# A nanobody against a Caulobacter TonB C-terminal domain

The nanobody covers a patch of β-strands and the adjoining loops and helices on a TonB C-terminal domain-containing protein from Caulobacter. This surface offers hydrophobic side chains, exposed backbone for hydrogen bonding, and positively charged lysine and arginine. Each effect described here is judged from a computed structure, and nothing is measured.

Target: MLGLAIAAISGACNAAETARAVKPSEWRARPSGDMASRYYPDRAQRMEVGGQAVVDCRIGPEGKLEDCKVLSESPAEYGFGEAAIRLTKFMELAPPSEKDKRKGRMRRIIPVGFAVPRS

Starting nanobody: QVQLQESGGGLVQAGGSLRLSCAVSGSTSGILSLDWYRQAPGKQRELVASLNIIGDTDYADSVKGRFTITRDNAKNTVYLQMNSLKPEDTAVYYCHALQLDRSGGPLSVEYWGQGTQVTVSS

Backbone model:
């Protein structure tokens, strides 16, 4: 027997859930402007730098987010990834459909934007 | 902005195979997923296959095991390999992209290609 069969078995343990990108229509609640400002990274605020992050989160049955990880941030080294993670506590999406649950589509790819504050 | 151009559609006998291509050009950073949809006459557009930025794929139940979505990042092209084609696969196939939106509205935006016809004869 080939060693490849052993590798296929190990892939099932943590890959049961898959992700899909969040469409604009799925948002139920977004952080308020005050909340987004409170969690703006200090360095980015001082340097007047806007940015973006993309996070991967598990979605709960009521559309709340958990177990979030940073997939990317731009620009780097301003803390936008960490800030995006903190903001997920104030987000709500459409709950997973029965099809999502059956197929294991229980993760969401979520873009988070940070606009440079104006005067 | 993203431009999507499909190719590879045509007429094929049932049981045959076809590969669709979607060339992705323009401002391509921040693409969250690349997808194929189809619309048959008199029916609503439906998702056929999806590929996201972390490599997860999803397929409609009706095509699972027969269709495969893949990506060639060097060529900025996504493919749909369609095997064991059936007359019910006859439709216009559309390439679709979901991209991170920088304008401050909903944080993503959708782009569509013009579509390519696939006809499967019995």
């Amino acid at each position: 027997m080939l060693g490849l069969a052993i590798a296929a078995i190990s892939g099932a343990c943590n890959a049961a859930e898959t992700a899909r990108a969040v469409k604009p229509s799925e948002w139920r609640a977004r952080p308020s402007g005050d909340m987004a400002s409170r969690y703006y990274p200090d360095r980015a605020q001082r340097m007047e730098v806007g940015g973006q992050a993309v996070v991967d989160c598990r979605i709960g049955p009521e559309g709340k987010l958990e177990d979030c990880k940073v997939l990317s941030e731009s620009p780097a080294e301003y803390g936008f990834g960490e800030a995006a993670i903190r903001l997920t506590k104030f987000m709500e999406l459409a709950p997973p459909s029965e099809k999502d649950k059956r197929k294991g589509r229980m993760r969401r790819i979520i873009p988070v934007g940070f606009a440079v504050p104006r005067s | 902005q993203v431009q999507l151009q499909e190719s590879g559609g045509g007429l094929v006998q049932a049981g045959g195979s076809l590969r669709l291509s979607c060339a992705v050009s323009g401002s391509t950073s921040g693409i969250l997923s690349l997808d194929w949809y189809r619309q048959a006459p008199g029916k609503q557009r439906e998702l056929v296959a999806s590929l996201n930025i972390i490599g997860d794929t999803d397929y409609a139940d009706s095509v699972k095991g027969r269709f495969t979505i893949t990506r060639d990042n060097a060529k900025n092209t996504v493919y749909l390999q369609m095997n064991s084609l059936k007359p019910e696969d006859t439709a216009v196939y559309y390439c679709h992209a979901l991209q991170l939106d920088r304008s401050g509205g909903p944080l993503s935006v959708e782009y569509w290609g013009q579509g390519t016809q696939v006809t499967v004869s019995s």

Numbering runs sequentially along each chain, without an antibody scheme. Every mutation is in the nanobody, and each step is compared with the running best, initially the starting design.

## Step 1: L32→Y/L98→F

L32 in CDR1 rests against target V54 and P111, and L98 in CDR3 against target A21. Making both aromatic causes a large predicted loss, and the complex cannot be modelled reliably. The rings may crowd the interface, but neither can be blamed individually.

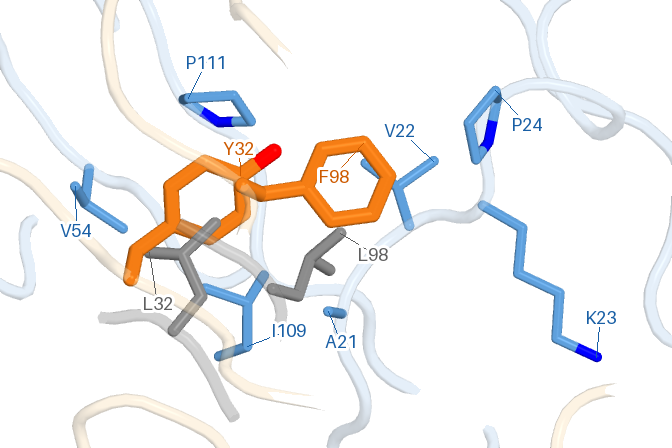
L32→Y/L98→F near target A21, V54 and P111, with old side chains gray, new ones orange and target residues blue. Dashes in these pictures mark polar contacts in a single prediction; some don't hold up in repeat predictions, and the text doesn't count them.

## Step 2: D56→F/G104→V

D56 in CDR2 touches target T18 and hydrogen-bonds to the target's A19 backbone; G104 in CDR3 has no steady partner. Predicted affinity falls sharply, leaving no dependable pose. Phenylalanine's side chain cannot make that bond and valine restricts the loop, so either could contribute.

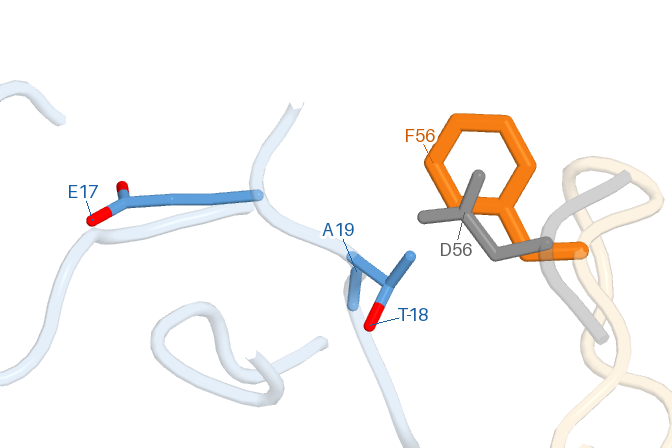
D56→F beside target E17, T18 and A19.

## Step 3: D56→E

This mutation keeps the charge facing target T18 and A19 but lengthens the side chain by one carbon. It is predicted to be strongly deleterious. With no trustworthy pose, contacts cannot explain why such a modest change costs so much here.

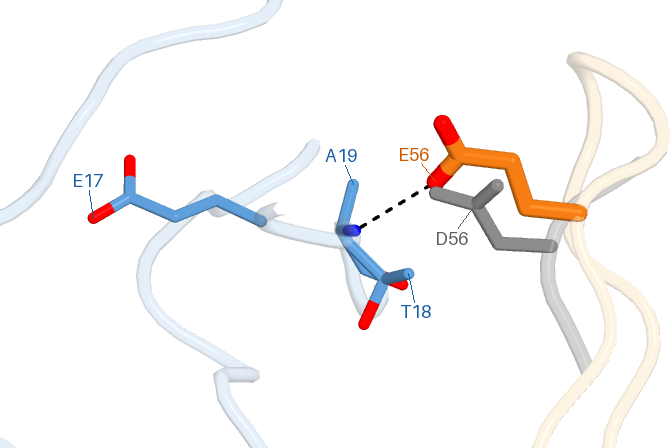
D56→E with target E17, T18 and A19.

## Step 4: N52→D

N52 in CDR2 hydrogen-bonds to the target's A19 backbone and lies against target I109. The aspartate variant is predicted to bind much worse, and its placement is uncertain. Aspartate matches asparagine in size but lacks its hydrogen-bond donor, which this site may need.

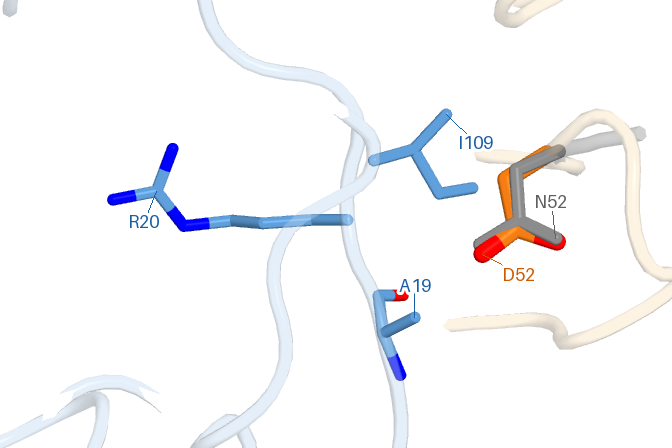
N52→D, superposed on the earlier pose, near target A19, R20 and I109.

## Step 5: P106→A/L107→R

In CDR3, P106 contacts target P24 and L107 contacts target P111. Replacing both brings a large predicted gain, and the pair joins the running best.

A106 now sits against target W27, with its backbone hydrogen-bonded to target R30. Nanobody I54 gains contact with target D56, while nanobody S108 loses its bond to the target's V22 backbone. R107 lies near target R30, a like-charge pairing that is hard to credit. Removing proline may let the loop settle differently, though neither mutation is tested alone.

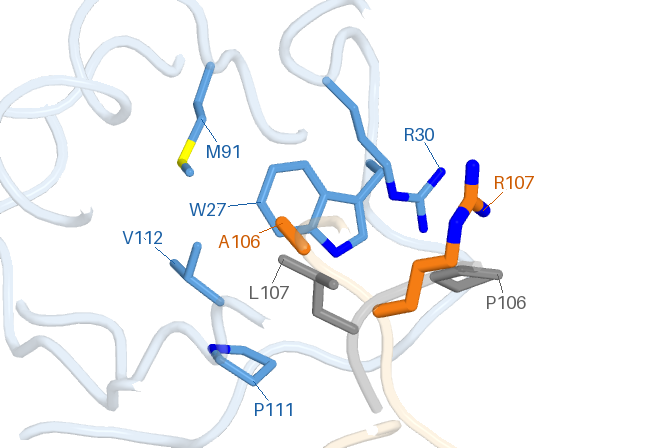
P106→A/L107→R, with the designs superposed, near target W27, R30 and P111.

## Step 6: D56→E/G104→P

D56 still meets target T18 and A19, and G104 now grazes target G113, F114 and A115. Predicted affinity drops steeply, and no reliable pose emerges. This echoes step 3, although the added proline prevents a clean attribution.

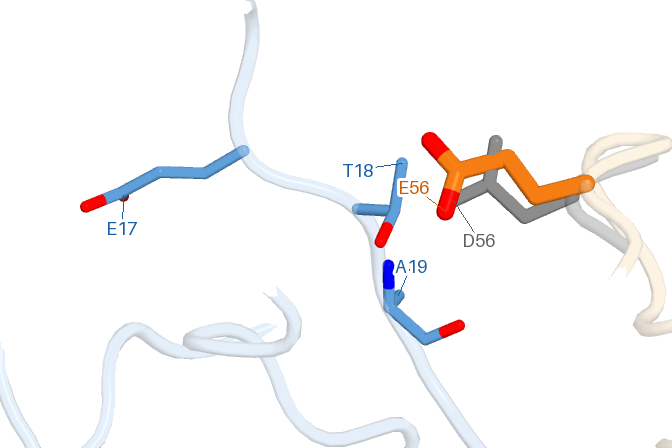
D56→E, superposed on the earlier pose, beside target E17, T18 and A19.

## Step 7: L100→A

L100 in CDR3 lies against target Q52 and P111. Trimming it is predicted to be beneficial, so A100 is carried forward. Alanine keeps the P111 contact and gives up Q52, while nanobody I54 loses touch with target D56. Lost contacts do not explain a gain; perhaps the smaller side chain lets CDR3 seat more easily.

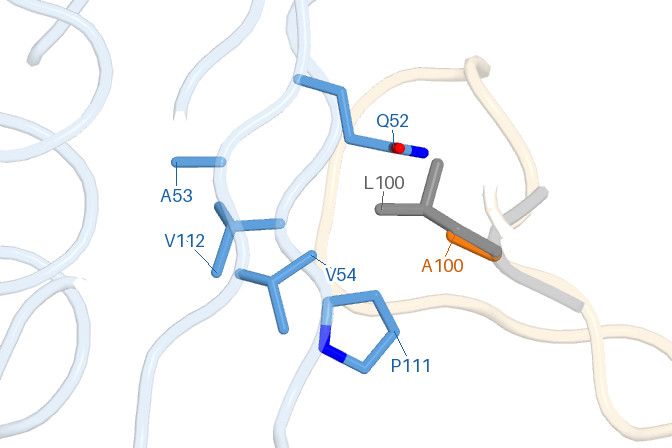
L100→A among target Q52, V54 and P111.

## Step 8: R102→G/G104→P

R102 in CDR3 leans on target Q52, and G104 brushes target G113 and A115. The pair is predicted to be neutral and is not kept. G102 has no steady partner, but P104 meets target A115 and nanobody R107 settles against target R30. Proline at 104 is thus tolerated in this setting.

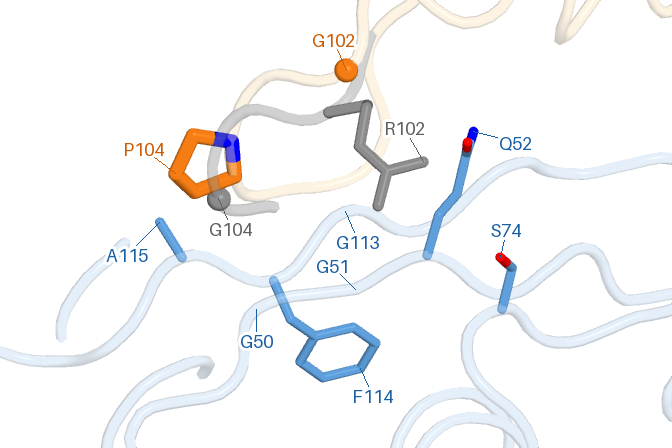
R102→G/G104→P near target Q52, G113 and A115.

## Step 9: L98→E

L98 now contacts both A21 and K23 of the target. With glutamate there, predicted affinity falls a long way. E98 only skims target A21 and V22 and forms no salt bridge with the nearby lysine. Nanobody Y37 loses its hydrogen bond to target K23, and nanobody E110 leaves target P24. Leucine's nonpolar packing probably supports this whole corner.

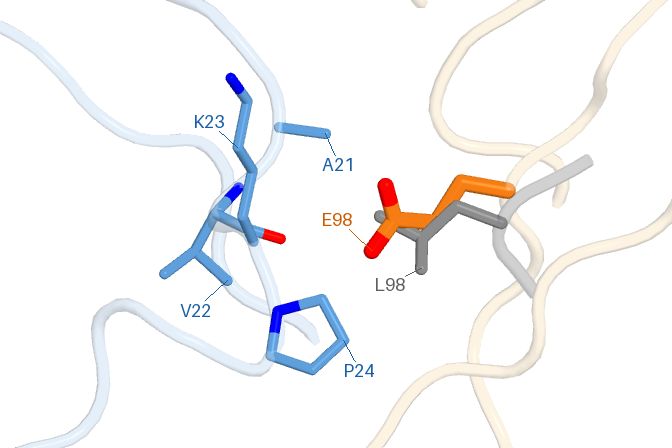
L98→E alongside target A21, V22, K23 and P24.

## Step 10: R102→G

Here the arginine touching target Q52 is removed alone. Predicted affinity is essentially unchanged, and the running best stands. Glycine hardly reaches Q52, suggesting that the arginine's contact contributes little.

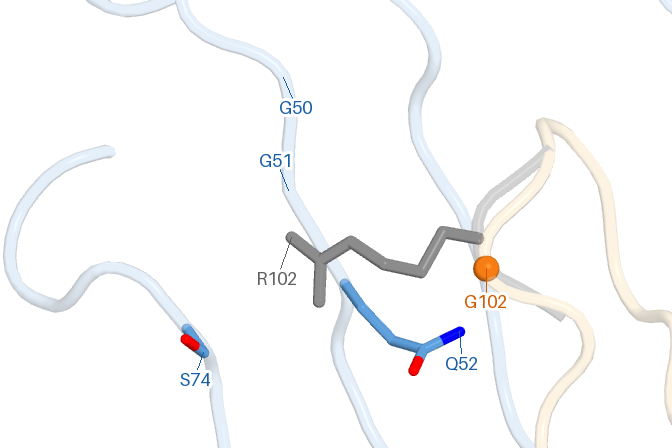
R102→G near target G51, Q52 and S74.

## Step 11: D56→E

The aspartate at target T18 and A19 is lengthened again, now with A100, A106 and R107 present. The mutation is predicted to be neutral and is not adopted. E56 preserves both contacts, although nanobody D58 and Y59 lose their links to target K103. Set beside step 3, this suggests that tolerance for glutamate depends on the rest of the design.

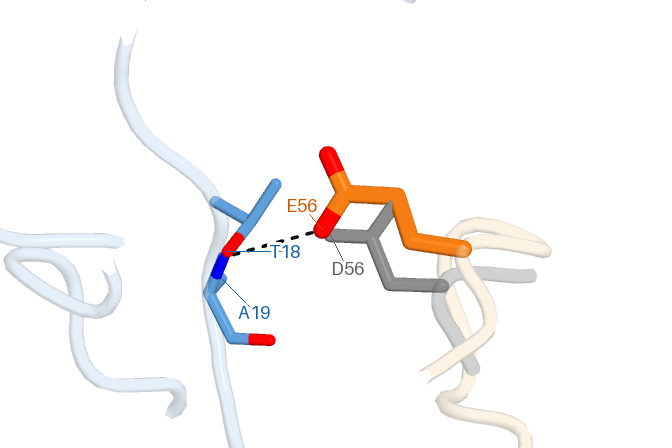
D56→E against target T18 and A19.

## Step 12: G105→Q/A106→L

G105 in CDR3 shares a backbone-to-backbone hydrogen bond with target G113, and A106 engages target W27 and R30. Enlarging both gives a large predicted loss, with no convincing pose. The loop may run too close to the target to accommodate one or both side chains.

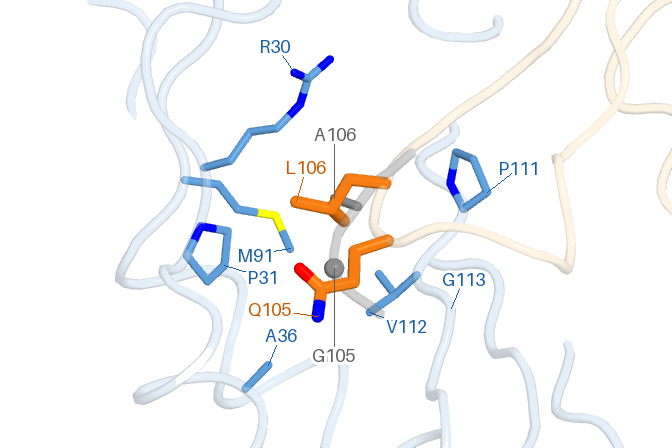
G105→Q/A106→L near target R30, P111 and G113.

## Step 13: I54→W/D58→T

In CDR2, I54 contacts target L71 and I109, while D58 forms salt bridges with target K103 and R105. This variant is predicted to bind far worse and cannot be placed with confidence. Tryptophan may be too bulky, and threonine removes a complementary charge; their effects cannot be separated.

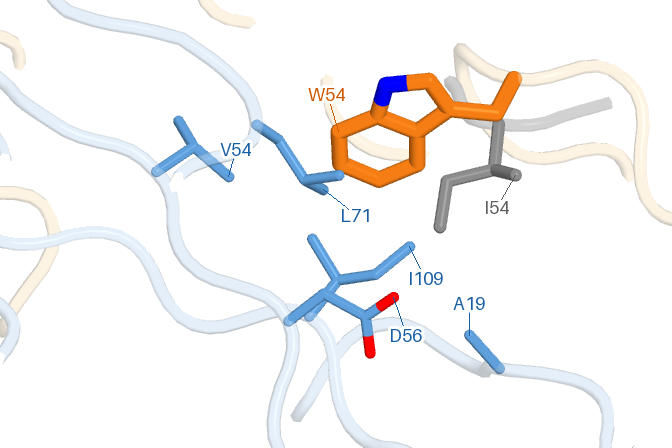
I54→W, superposed on the earlier pose, near target V54, L71 and I109.

## Step 14: D101→S/S103→E

Both CDR3 residues make only glancing contact, D101 with target Q52 and G113, and S103 with target G113 through A115. There is no appreciable predicted change, so neither mutation is retained. The S101 backbone hydrogen-bonds to target Q52, and E103 just brushes target G113. These side chains seem peripheral.

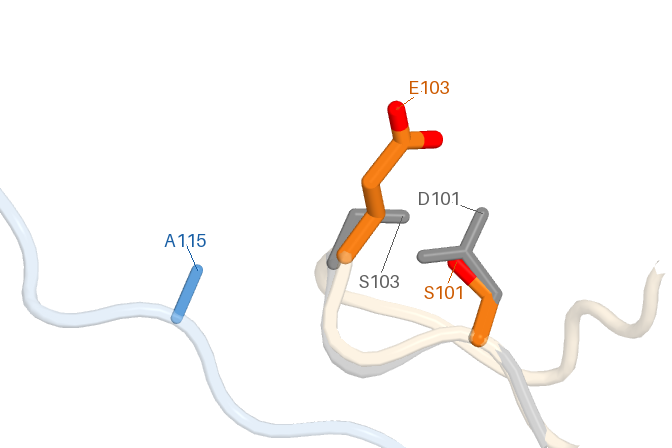
D101→S/S103→E near target A115.

## Step 15: R102→P

The arginine resting on target Q52 now becomes proline, which is predicted to be highly deleterious. The pose shifts, leaving P102 grazing target A115 and V116. Nanobody Y37, L98 and E110 lose their contacts with target K23, A21 and P24, respectively. Since glycine is tolerated here, proline's backbone constraint is a likelier cause than losing arginine.

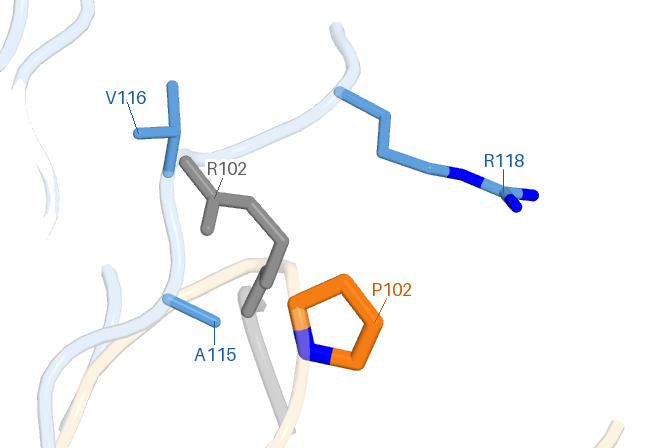
R102→P, with the designs superposed, near target A115, V116 and R118.

## Step 16: L32→F

L32, against target V54 and P111, is now enlarged alone. Predicted affinity holds level, and leucine stays. F32 additionally reaches target A21 and I109, and nanobody S29 gains hydrogen bonds to target Q52 and S74. However, nanobody Y37 loses its bond to target K23, and nanobody D58 and Y59 lose theirs to target K103. The gains and losses may cancel.

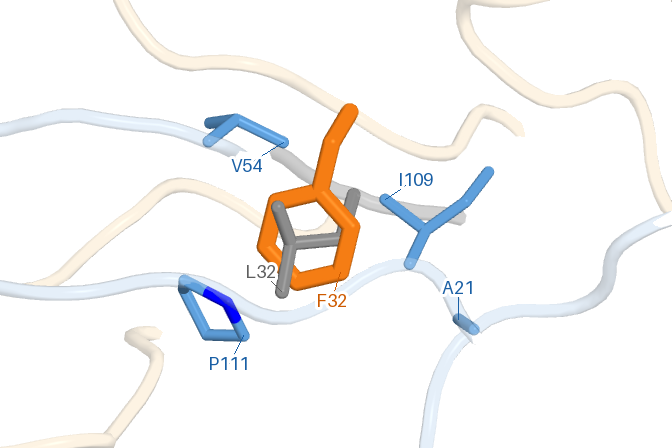
L32→F among target A21, V54, I109 and P111.

## Step 17: N52→L/G105→S

N52 hydrogen-bonds to the target's A19 backbone and touches target I109, while G105 pairs with the target's G113 backbone. A large predicted loss follows, without a dependable pose. Leucine cannot replace asparagine's bond, and serine may disturb a loop shape that favors glycine, but neither effect is isolated.

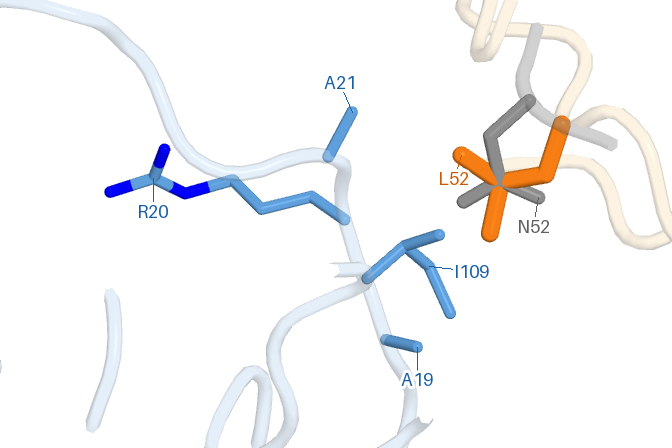
N52→L beside target A19, R20, A21 and I109.

## The final design

The overall best comes from step 7 and carries L100→A/P106→A/L107→R. It is predicted to bind far better than the start, with a confidently modelled interface.

Final nanobody: QVQLQESGGGLVQAGGSLRLSCAVSGSTSGILSLDWYRQAPGKQRELVASLNIIGDTDYADSVKGRFTITRDNAKNTVYLQMNSLKPEDTAVYYCHALQADRSGGARSVEYWGQGTQVTVSS

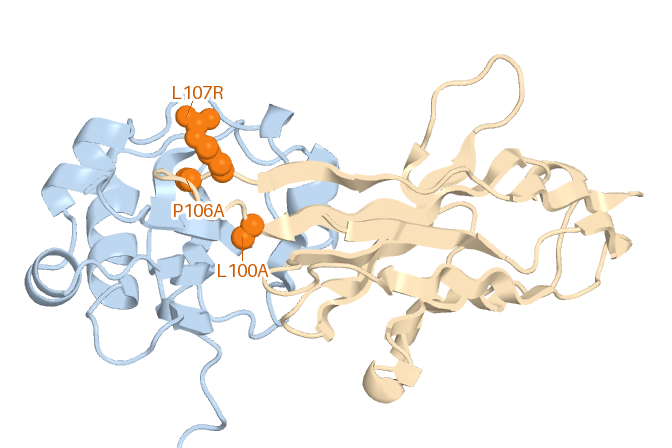
The whole final complex, with the target pale blue, the nanobody pale orange and side chains that differ from the start as orange spheres.

## What this target wants

The predictions favor a CDR2 that hydrogen-bonds to the target's A19 backbone through N52 and D56, with glutamate at 56 tolerated only in some settings. Nanobody I53 and I54 supply hydrophobic contact around target I109 and L71, while acidic D58 and D61 meet the basic patch of target K103 and R105, though none of these four is tested alone. Nanobody position 32 accepts leucine or phenylalanine over target V54 and P111, and position 98 favors leucine against target A21 and K23.

In CDR3, the predictions favor small residues close to the target: A100 at target P111, G105 at target G113, and A106, introduced alongside R107, at target W27 and R30. The evidence for the latter two positions comes only from paired mutations. Positions 101 to 104 are more forgiving. The clearest things to avoid are aspartate at 52, glutamate at 98 and proline at 102.